# Nanobody mutations against a VapC family toxin

The target was a type II toxin-antitoxin system VapC family toxin from Cytophagales.

Target sequence: MGTAYLLDTNAISKGLRGLFSEDGLAFFRSVVDTEANFSVITRIELLGFNPEDSKTEQTFQLFISEGYEYELTEEIVQATINLRKTVKIKLPDAIIAATALVHKMTLVSDNDTDFLRVPKLKYVNPARL

Starting nanobody, numbered sequentially along the chain: QVQLQESGGGLVQAGGSLRLSCAAAGRTDRIVYMGWFRQAPGKEREFVGTMFWLGGFTYYADSVKGRFIISRDNAKNTVYLQMNSLKPEDTAVYYCAAKAGLRLLSGNYDYWGQGTQVTVSS

The predicted pose of the binder on its target:
Amino acid sequence: MGTAYLLDTNAISKGLRGLFSEDGLAFFRSVVDTEANFSVITRIELLGFNPEDSKTEQTFQLFISEGYEYELTEEIVQATINLRKTVKIKLPDAIIAATALVHKMTLVSDNDTDFLRVPKLKYVNPARL
Amino acid sequence: QVQLQESGGGLVQAGGSLRLSCAAAGRTDRIVYMGWFRQAPGKEREFVGTMFWLGGFTYYADSVKGRFIISRDNAKNTVYLQMNSLKPEDTAVYYCAAKAGLRLLSGNYDYWGQGTQVTVSS
């Protein structure tokens, strides 16, 4: 049974832009080569950003088309509600964390401050590798 | 359609250096990776290294890591392969290749050049 990874917006943006160390980029590439998973919230955040160059936007669109998107199901909604009762965390991040918890995935992010406080969440920060 | 044109191949003594160029023309807006493969006589084509256009990060086969350097000219849609500390085992036809998808290790590059010969003599 292999590890499945869920990538948040910042991890995707930095990974595609080459903004991690060599070890972090190698990890990011291995995840993308296997299966890149992301929340519908991540699609909204990534494509809702208006970057200054069209190559960046085209690459983000390609990532979304090649990866696997997780929708906001009732199970994830309930997990998000419960999480926010116990952890002070912004709604988009709470949904992403809940998605990882419900689907038993390891979250890939650089937001240690919020995500290390989430109970039972498996977490990897490519910037610390 | 993307057309790739390699140049810079030749004969060089062991320990020497050589720089290959690959210029891309046509629908280059779709290229995500540009990189290099090589094929020695009687052997299968092998991956050498590649560059991700957006981020500029590079990935190399273990056999060339530390000796070969990929770079690019942002204005010319051109990727370079600087080959240092060359060995007779590096003798091969070197192919430029370009990929439209993000999966690096799947091995399916979409566009290929005709190749340029590199011969390293002892």

All structures and binding effects described here were computed rather than measured.

## 1. Y33F and L105W

Modelling Y33F with L105W suggested poorer binding than the starting design, which remained the current lead. Binder Y33 in CDR1 had hydrogen-bonded to target R29, and binder L105 in CDR3 had contacted target D33 through packing and a backbone hydrogen bond. The candidate could not be placed reliably, and either the missing hydroxyl or the bulky tryptophan may have been responsible.

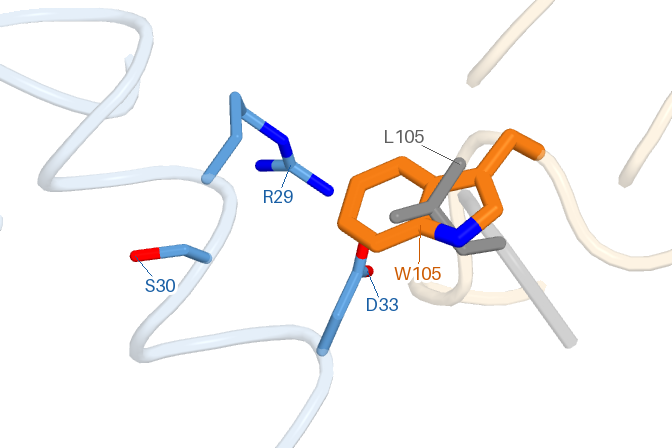
L105W overlaid on the earlier pose near target R29, S30 and D33, with the old side chain gray, the new one orange and target residues blue. Each close-up shows one of several predicted models, with close polar atoms joined by dashes; the text counts only contacts that most of the models share.

## 2. F52Y

With F52Y in place, the binder was predicted to bind far better, and this candidate became the current lead. In CDR2, F52 had packed against target L16 and T59. Tyrosine kept the L16 packing and added a hydrogen bond to that residue's backbone. The hydroxyl probably anchored a ring already suited to this nonpolar spot.

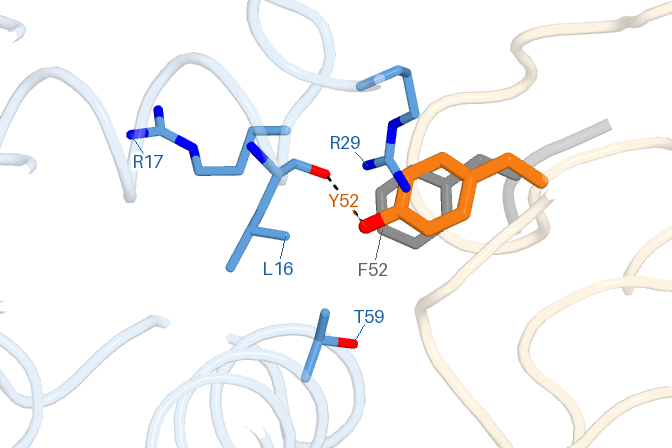
F52Y with target L16, R17, R29 and T59.

## 3. L54M and L105V

For L54M with L105V, predicted binding deteriorated relative to the current lead. Methionine in CDR2 retained leucine's packing against target R17, T56 and T59. The shorter valine lost its hold on target D33, although binder L102 gained contact with target L16. The loss at position 105 was a plausible but unisolated cause.

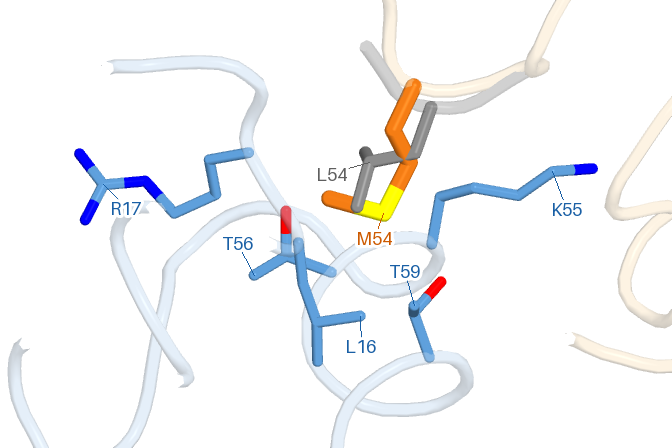
L54M with target L16, R17, K55, T56 and T59.

## 4. L102M and R103K

Modelling the CDR3 pair L102M and R103K suggested weaker binding. Like leucine, methionine packed against target L62 and F63 and made a backbone hydrogen bond to target E66, but its packing shifted from E66 to target L16. Binder position 103 only grazed the target with either side chain. These small differences did not clearly explain the decline.

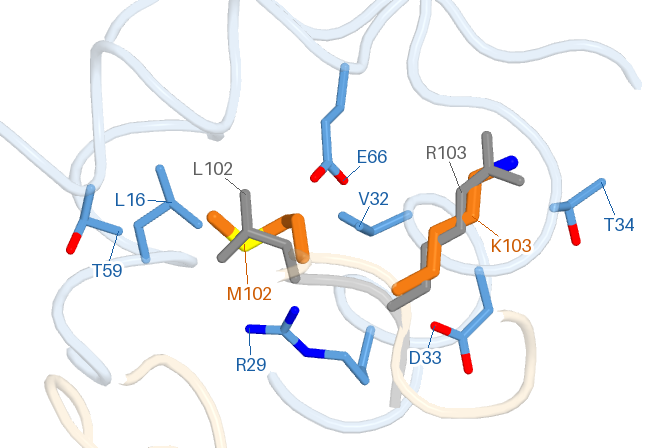
L102M and R103K with target L16, R29, V32, D33, T34, T59 and E66.

## 5. Y52K

With Y52K in place, the binder was expected to bind far worse. Tyrosine had packed against target L16 and hydrogen-bonded to its backbone, whereas the lysine candidate yielded no dependable pose. A flexible, charged chain was probably a poor substitute for a ring against this leucine.

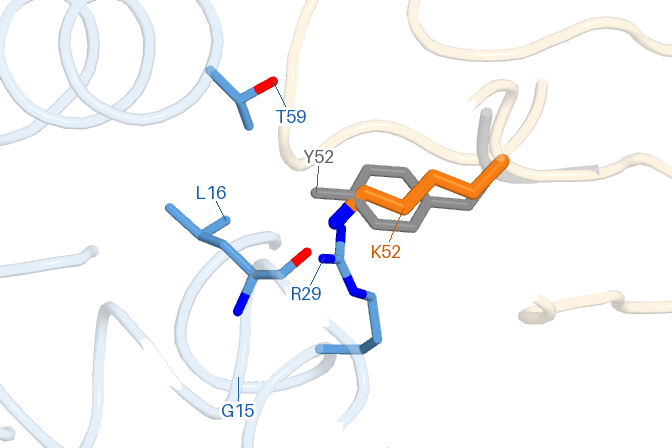
Y52K overlaid on the earlier pose near target G15, L16, R29 and T59.

## 6. D29S and L54K

For D29S with L54K, predicted binding fell steeply. Binder D29 in CDR1 had made a backbone hydrogen bond to target K55, and binder L54 had packed against target R17, T56 and T59. The nanobody adopted a different pose in which neither replacement held a stable contact. Removing a negative charge and adding a positive one may have been unfavorable near the target's basic residues.

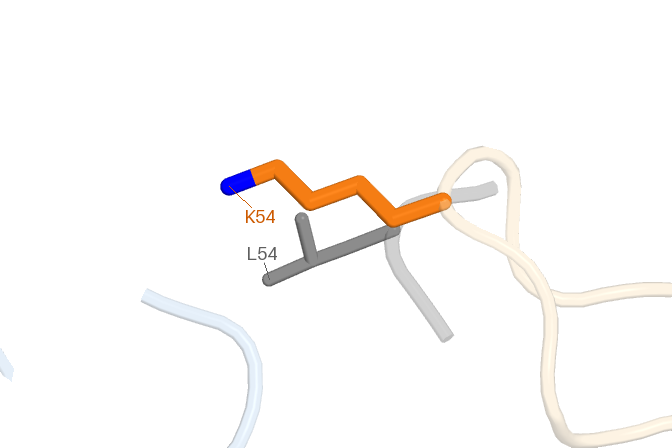
L54K with the old binder overlaid on the new pose and no target residue close enough to draw.

## 7. Y33F

Modelling Y33F alone suggested far poorer binding, and no reliable pose emerged. The mutation removed only the hydroxyl of the tyrosine that had hydrogen-bonded to target R29, implying that this bond was an important anchor. Y33F might therefore also have accounted for the decline in candidate 1, leaving the effect of L105W unresolved.

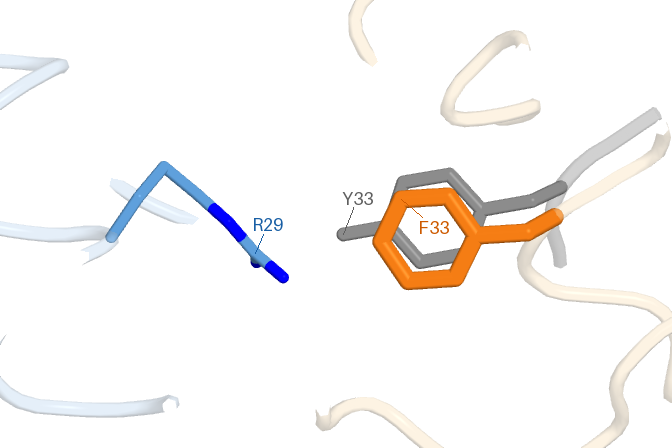
Y33F with target R29.

## 8. G101S and L105Y

With G101S and L105Y in CDR3, the binder was predicted to bind better, and both mutations entered the current lead. Glycine had scarcely reached the target, whereas serine hydrogen-bonded to target E66, a good partner for a hydroxyl. Tyrosine kept leucine's packing on target D33 and added a backbone hydrogen bond to it.

Binder R103 and S106 also engaged target D33, and binder L102 gained packing on target L16. The loop appeared to sit more snugly, though neither mutation could be credited individually.

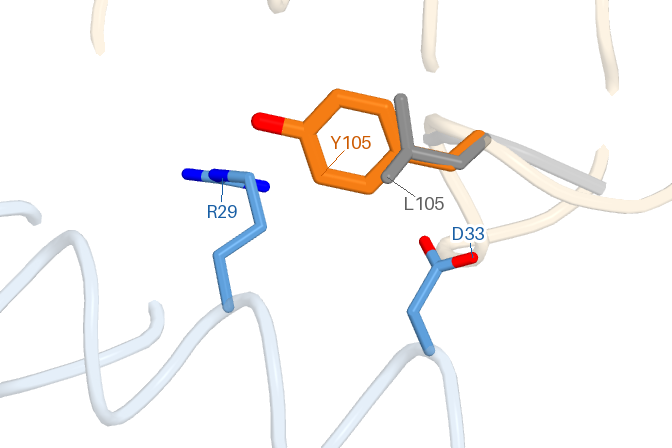
L105Y with target R29 and D33.

## 9. F57N and R103N

For F57N with R103N, predicted binding declined. In CDR2, the smaller, polar asparagine largely gave up phenylalanine's packing on target G18 and L25. Binder N103 exchanged arginine's packing on target D33 for a hydrogen bond to the backbone of target V32. That bond apparently did not offset the losses, which extended to the binder S101 bond with target E66 and to contacts of binder Y105 and S106 with target D33.

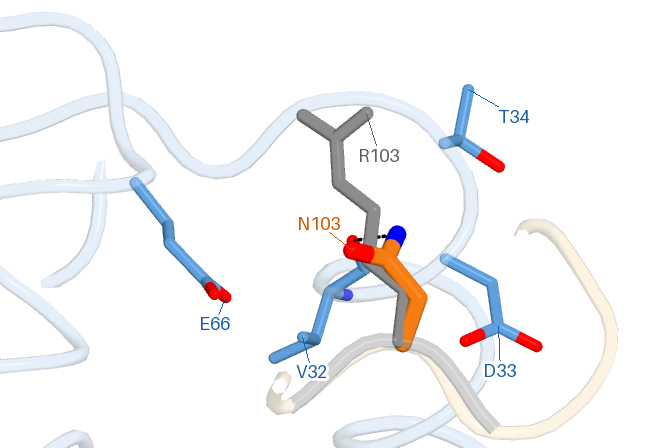
R103N with target V32, D33, T34 and E66.

## 10. W53E and A100E

Modelling W53E with A100E suggested better binding, and both were carried forward in the current lead. In CDR2, glutamate gave up most of tryptophan's packing on target K55, while position 100 in CDR3 stayed marginal to target L62 and E66. Binder Y105 lost its packing on target D33, and binder S106 traded its earlier bonds to that residue for one to its backbone.

The contacts did not explain the gain. Longer-range attraction between binder E53 and target K55 was one untested possibility.

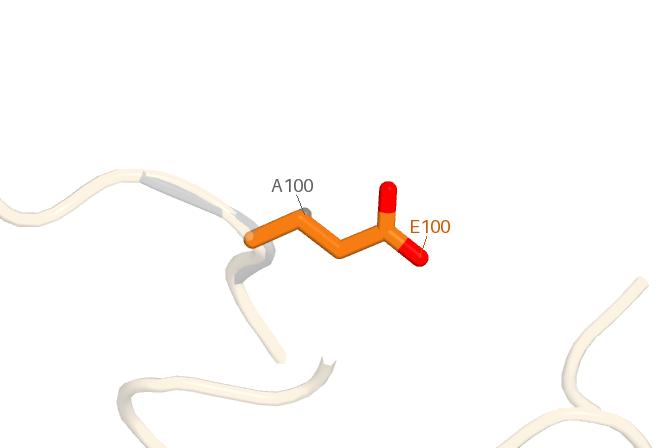
A100E, with no target residue close enough to draw.

## 11. L102Q and R103N

With L102Q and R103N in place, the binder was expected to bind much more weakly, and its placement became uncertain. Binder L102 had packed against target L16, L62 and F63, while binder R103 had packed against target D33 and hydrogen-bonded to its backbone. A polar glutamine probably suited that hydrophobic patch poorly, but R103N may also have contributed.

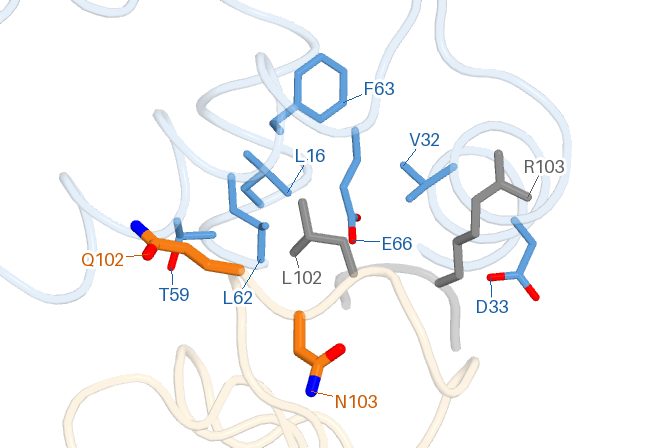
L102Q and R103N overlaid on the earlier pose near target L16, V32, D33, T59, L62, F63 and E66.

## 12. D29H and V32Y

For the CDR1 pair D29H and V32Y, predicted binding deteriorated. Histidine kept the backbone hydrogen bond to target K55 and added one to target Q58. Where valine had only brushed target L62, tyrosine packed against target K55, T59 and L62 and hydrogen-bonded to T59.

However, binder I31, L54 and L102 lost contacts with target K55, T56 and L16, respectively. The larger ring may have gained its contacts by displacing established ones.

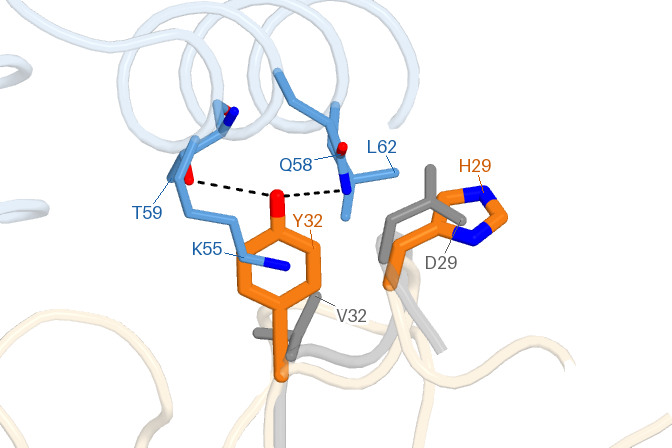
V32Y and D29H with target K55, Q58, T59 and L62.

## 13. D29R and S101A

Modelling D29R with S101A suggested far poorer binding and produced no credible pose. Alanine lacked the hydroxyl with which binder S101 had bonded to target E66. Arginine reversed the charge of a binder residue whose backbone had bonded to target K55, possibly introducing repulsion. The two effects could not be separated.

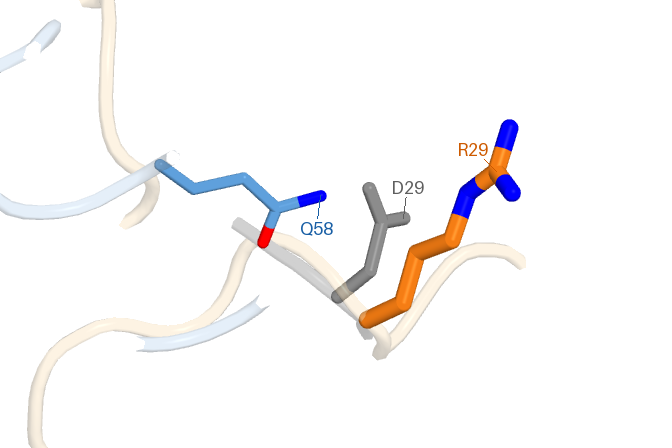
D29R overlaid on the earlier pose near target Q58.

## 14. Y52S and S101R

With Y52S and S101R in place, the binder was predicted to bind far worse, with no well-defined pose. Binder Y52 had packed against target L16 and R29 and bonded to the L16 backbone, and serine was probably too short to do the same. Arginine might have complemented the charge of target E66, but may have been too large for the space binder S101 had occupied.

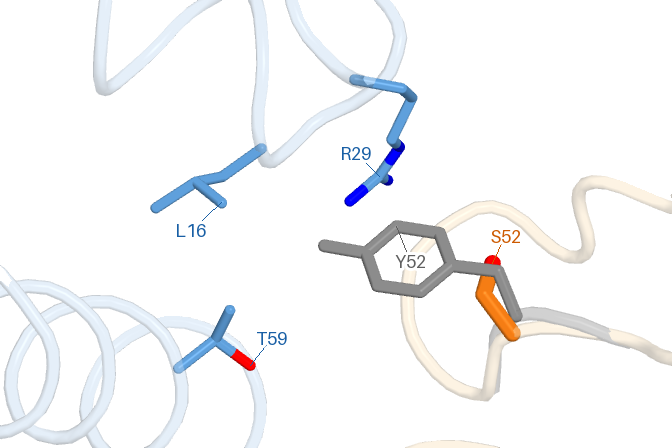
Y52S overlaid on the earlier pose near target L16, R29 and T59.

## 15. M34I and L54K

For M34I with L54K, predicted binding dropped sharply. Binder position 34 in CDR1 had no stable target contact before or after. Lysine formed a salt bridge with target D53 and a hydrogen bond to target T56, but kept only the T56 portion of leucine's packing on target K55, T56 and T59. Binder I31 lost its bond to target K55, while binder Y105 and S106 regained contacts with target D33.

Together with candidate 6, this suggested that lysine was a poor replacement for leucine here, although L54K was not isolated in either.

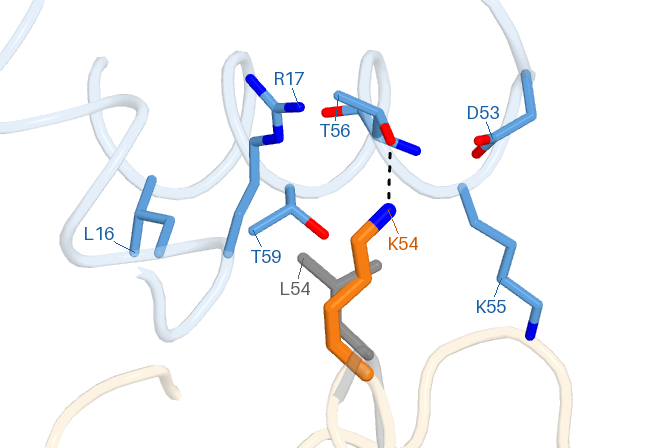
L54K with target L16, R17, D53, K55, T56 and T59.

## 16. L102A

Modelling L102A suggested far weaker binding, and the candidate could not be positioned with confidence. Alanine could in principle have kept the backbone hydrogen bond to target E66, but its methyl group could hardly span target L16, L62 and F63. This single mutation pointed to leucine's hydrophobic bulk as a main support of the interface.

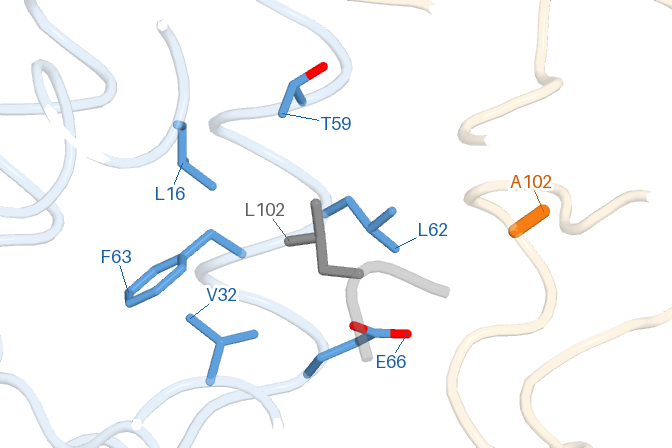
L102A overlaid on the earlier pose near target L16, V32, T59, L62, F63 and E66.

## 17. D29W and L102R

With D29W and L102R in place, the binder was expected to bind far worse. The pose changed, and neither new residue held the target consistently. Binder position 29 lost its backbone bond to target K55, and position 102 lost both its hydrophobic packing and its bond to target E66. The cost of burying arginine's charge was a likely cause, though tryptophan may have added to it.

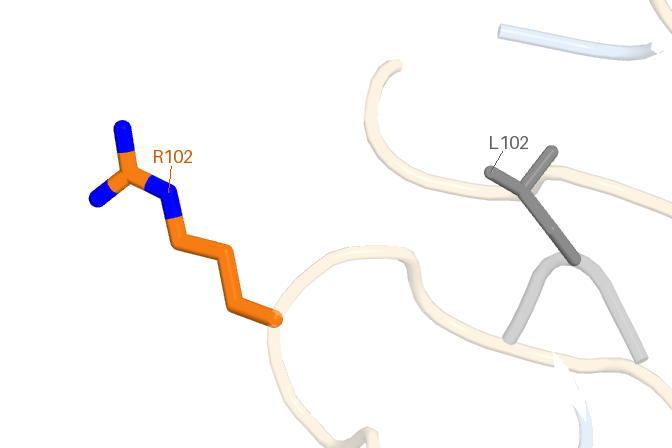
L102R with the old binder overlaid on the new pose and no target residue close enough to draw.

## Final design and target preferences

Candidate 10 was the best design, carrying F52Y, W53E, A100E, G101S and L105Y. Its interface was modelled with confidence, and it was predicted to bind far better than the starting nanobody.

Final sequence: QVQLQESGGGLVQAGGSLRLSCAAAGRTDRIVYMGWFRQAPGKEREFVGTMYELGGFTYYADSVKGRFIISRDNAKNTVYLQMNSLKPEDTAVYYCAAKESLRLYSGNYDYWGQGTQVTVSS

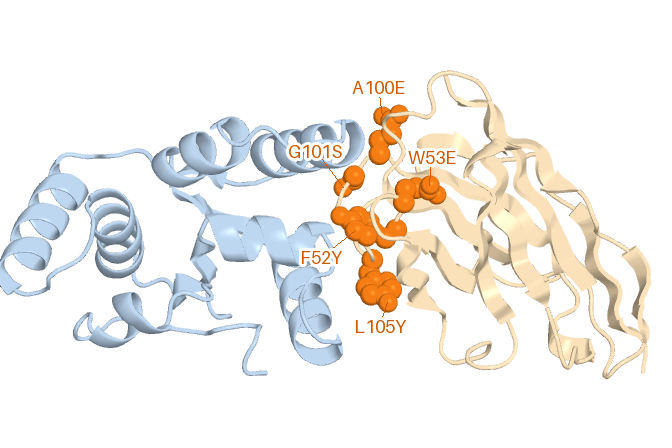
The final complex, with the target pale blue, the binder pale orange and side chains that differ from the start as orange spheres.

The predictions most clearly favored three binder residues: leucine at 102 against target L16, L62 and F63, tyrosine at 52 for packing and hydrogen bonding at target L16, and tyrosine at 33 for its bond to target R29.

On evidence from paired mutations, they also favored nonpolar packing from binder L54 and F57, a small hydrogen-bond donor at 101 facing target E66, and binder R103 and Y105 in the CDR3 stretch that held target D33, largely through backbone bonds. Binder D29 and I31 held target K55 through backbone bonds as well. Glutamates at binder positions 53 and 100 were favored as a pair, for unclear reasons.

The predictions disfavored removing the hydroxyl at binder position 33, losing the ring at 52, shrinking 102 or making it polar, and placing lysine at 54. New contacts, even a salt bridge, brought no predicted gain in candidates 12 and 15, where established packing was lost.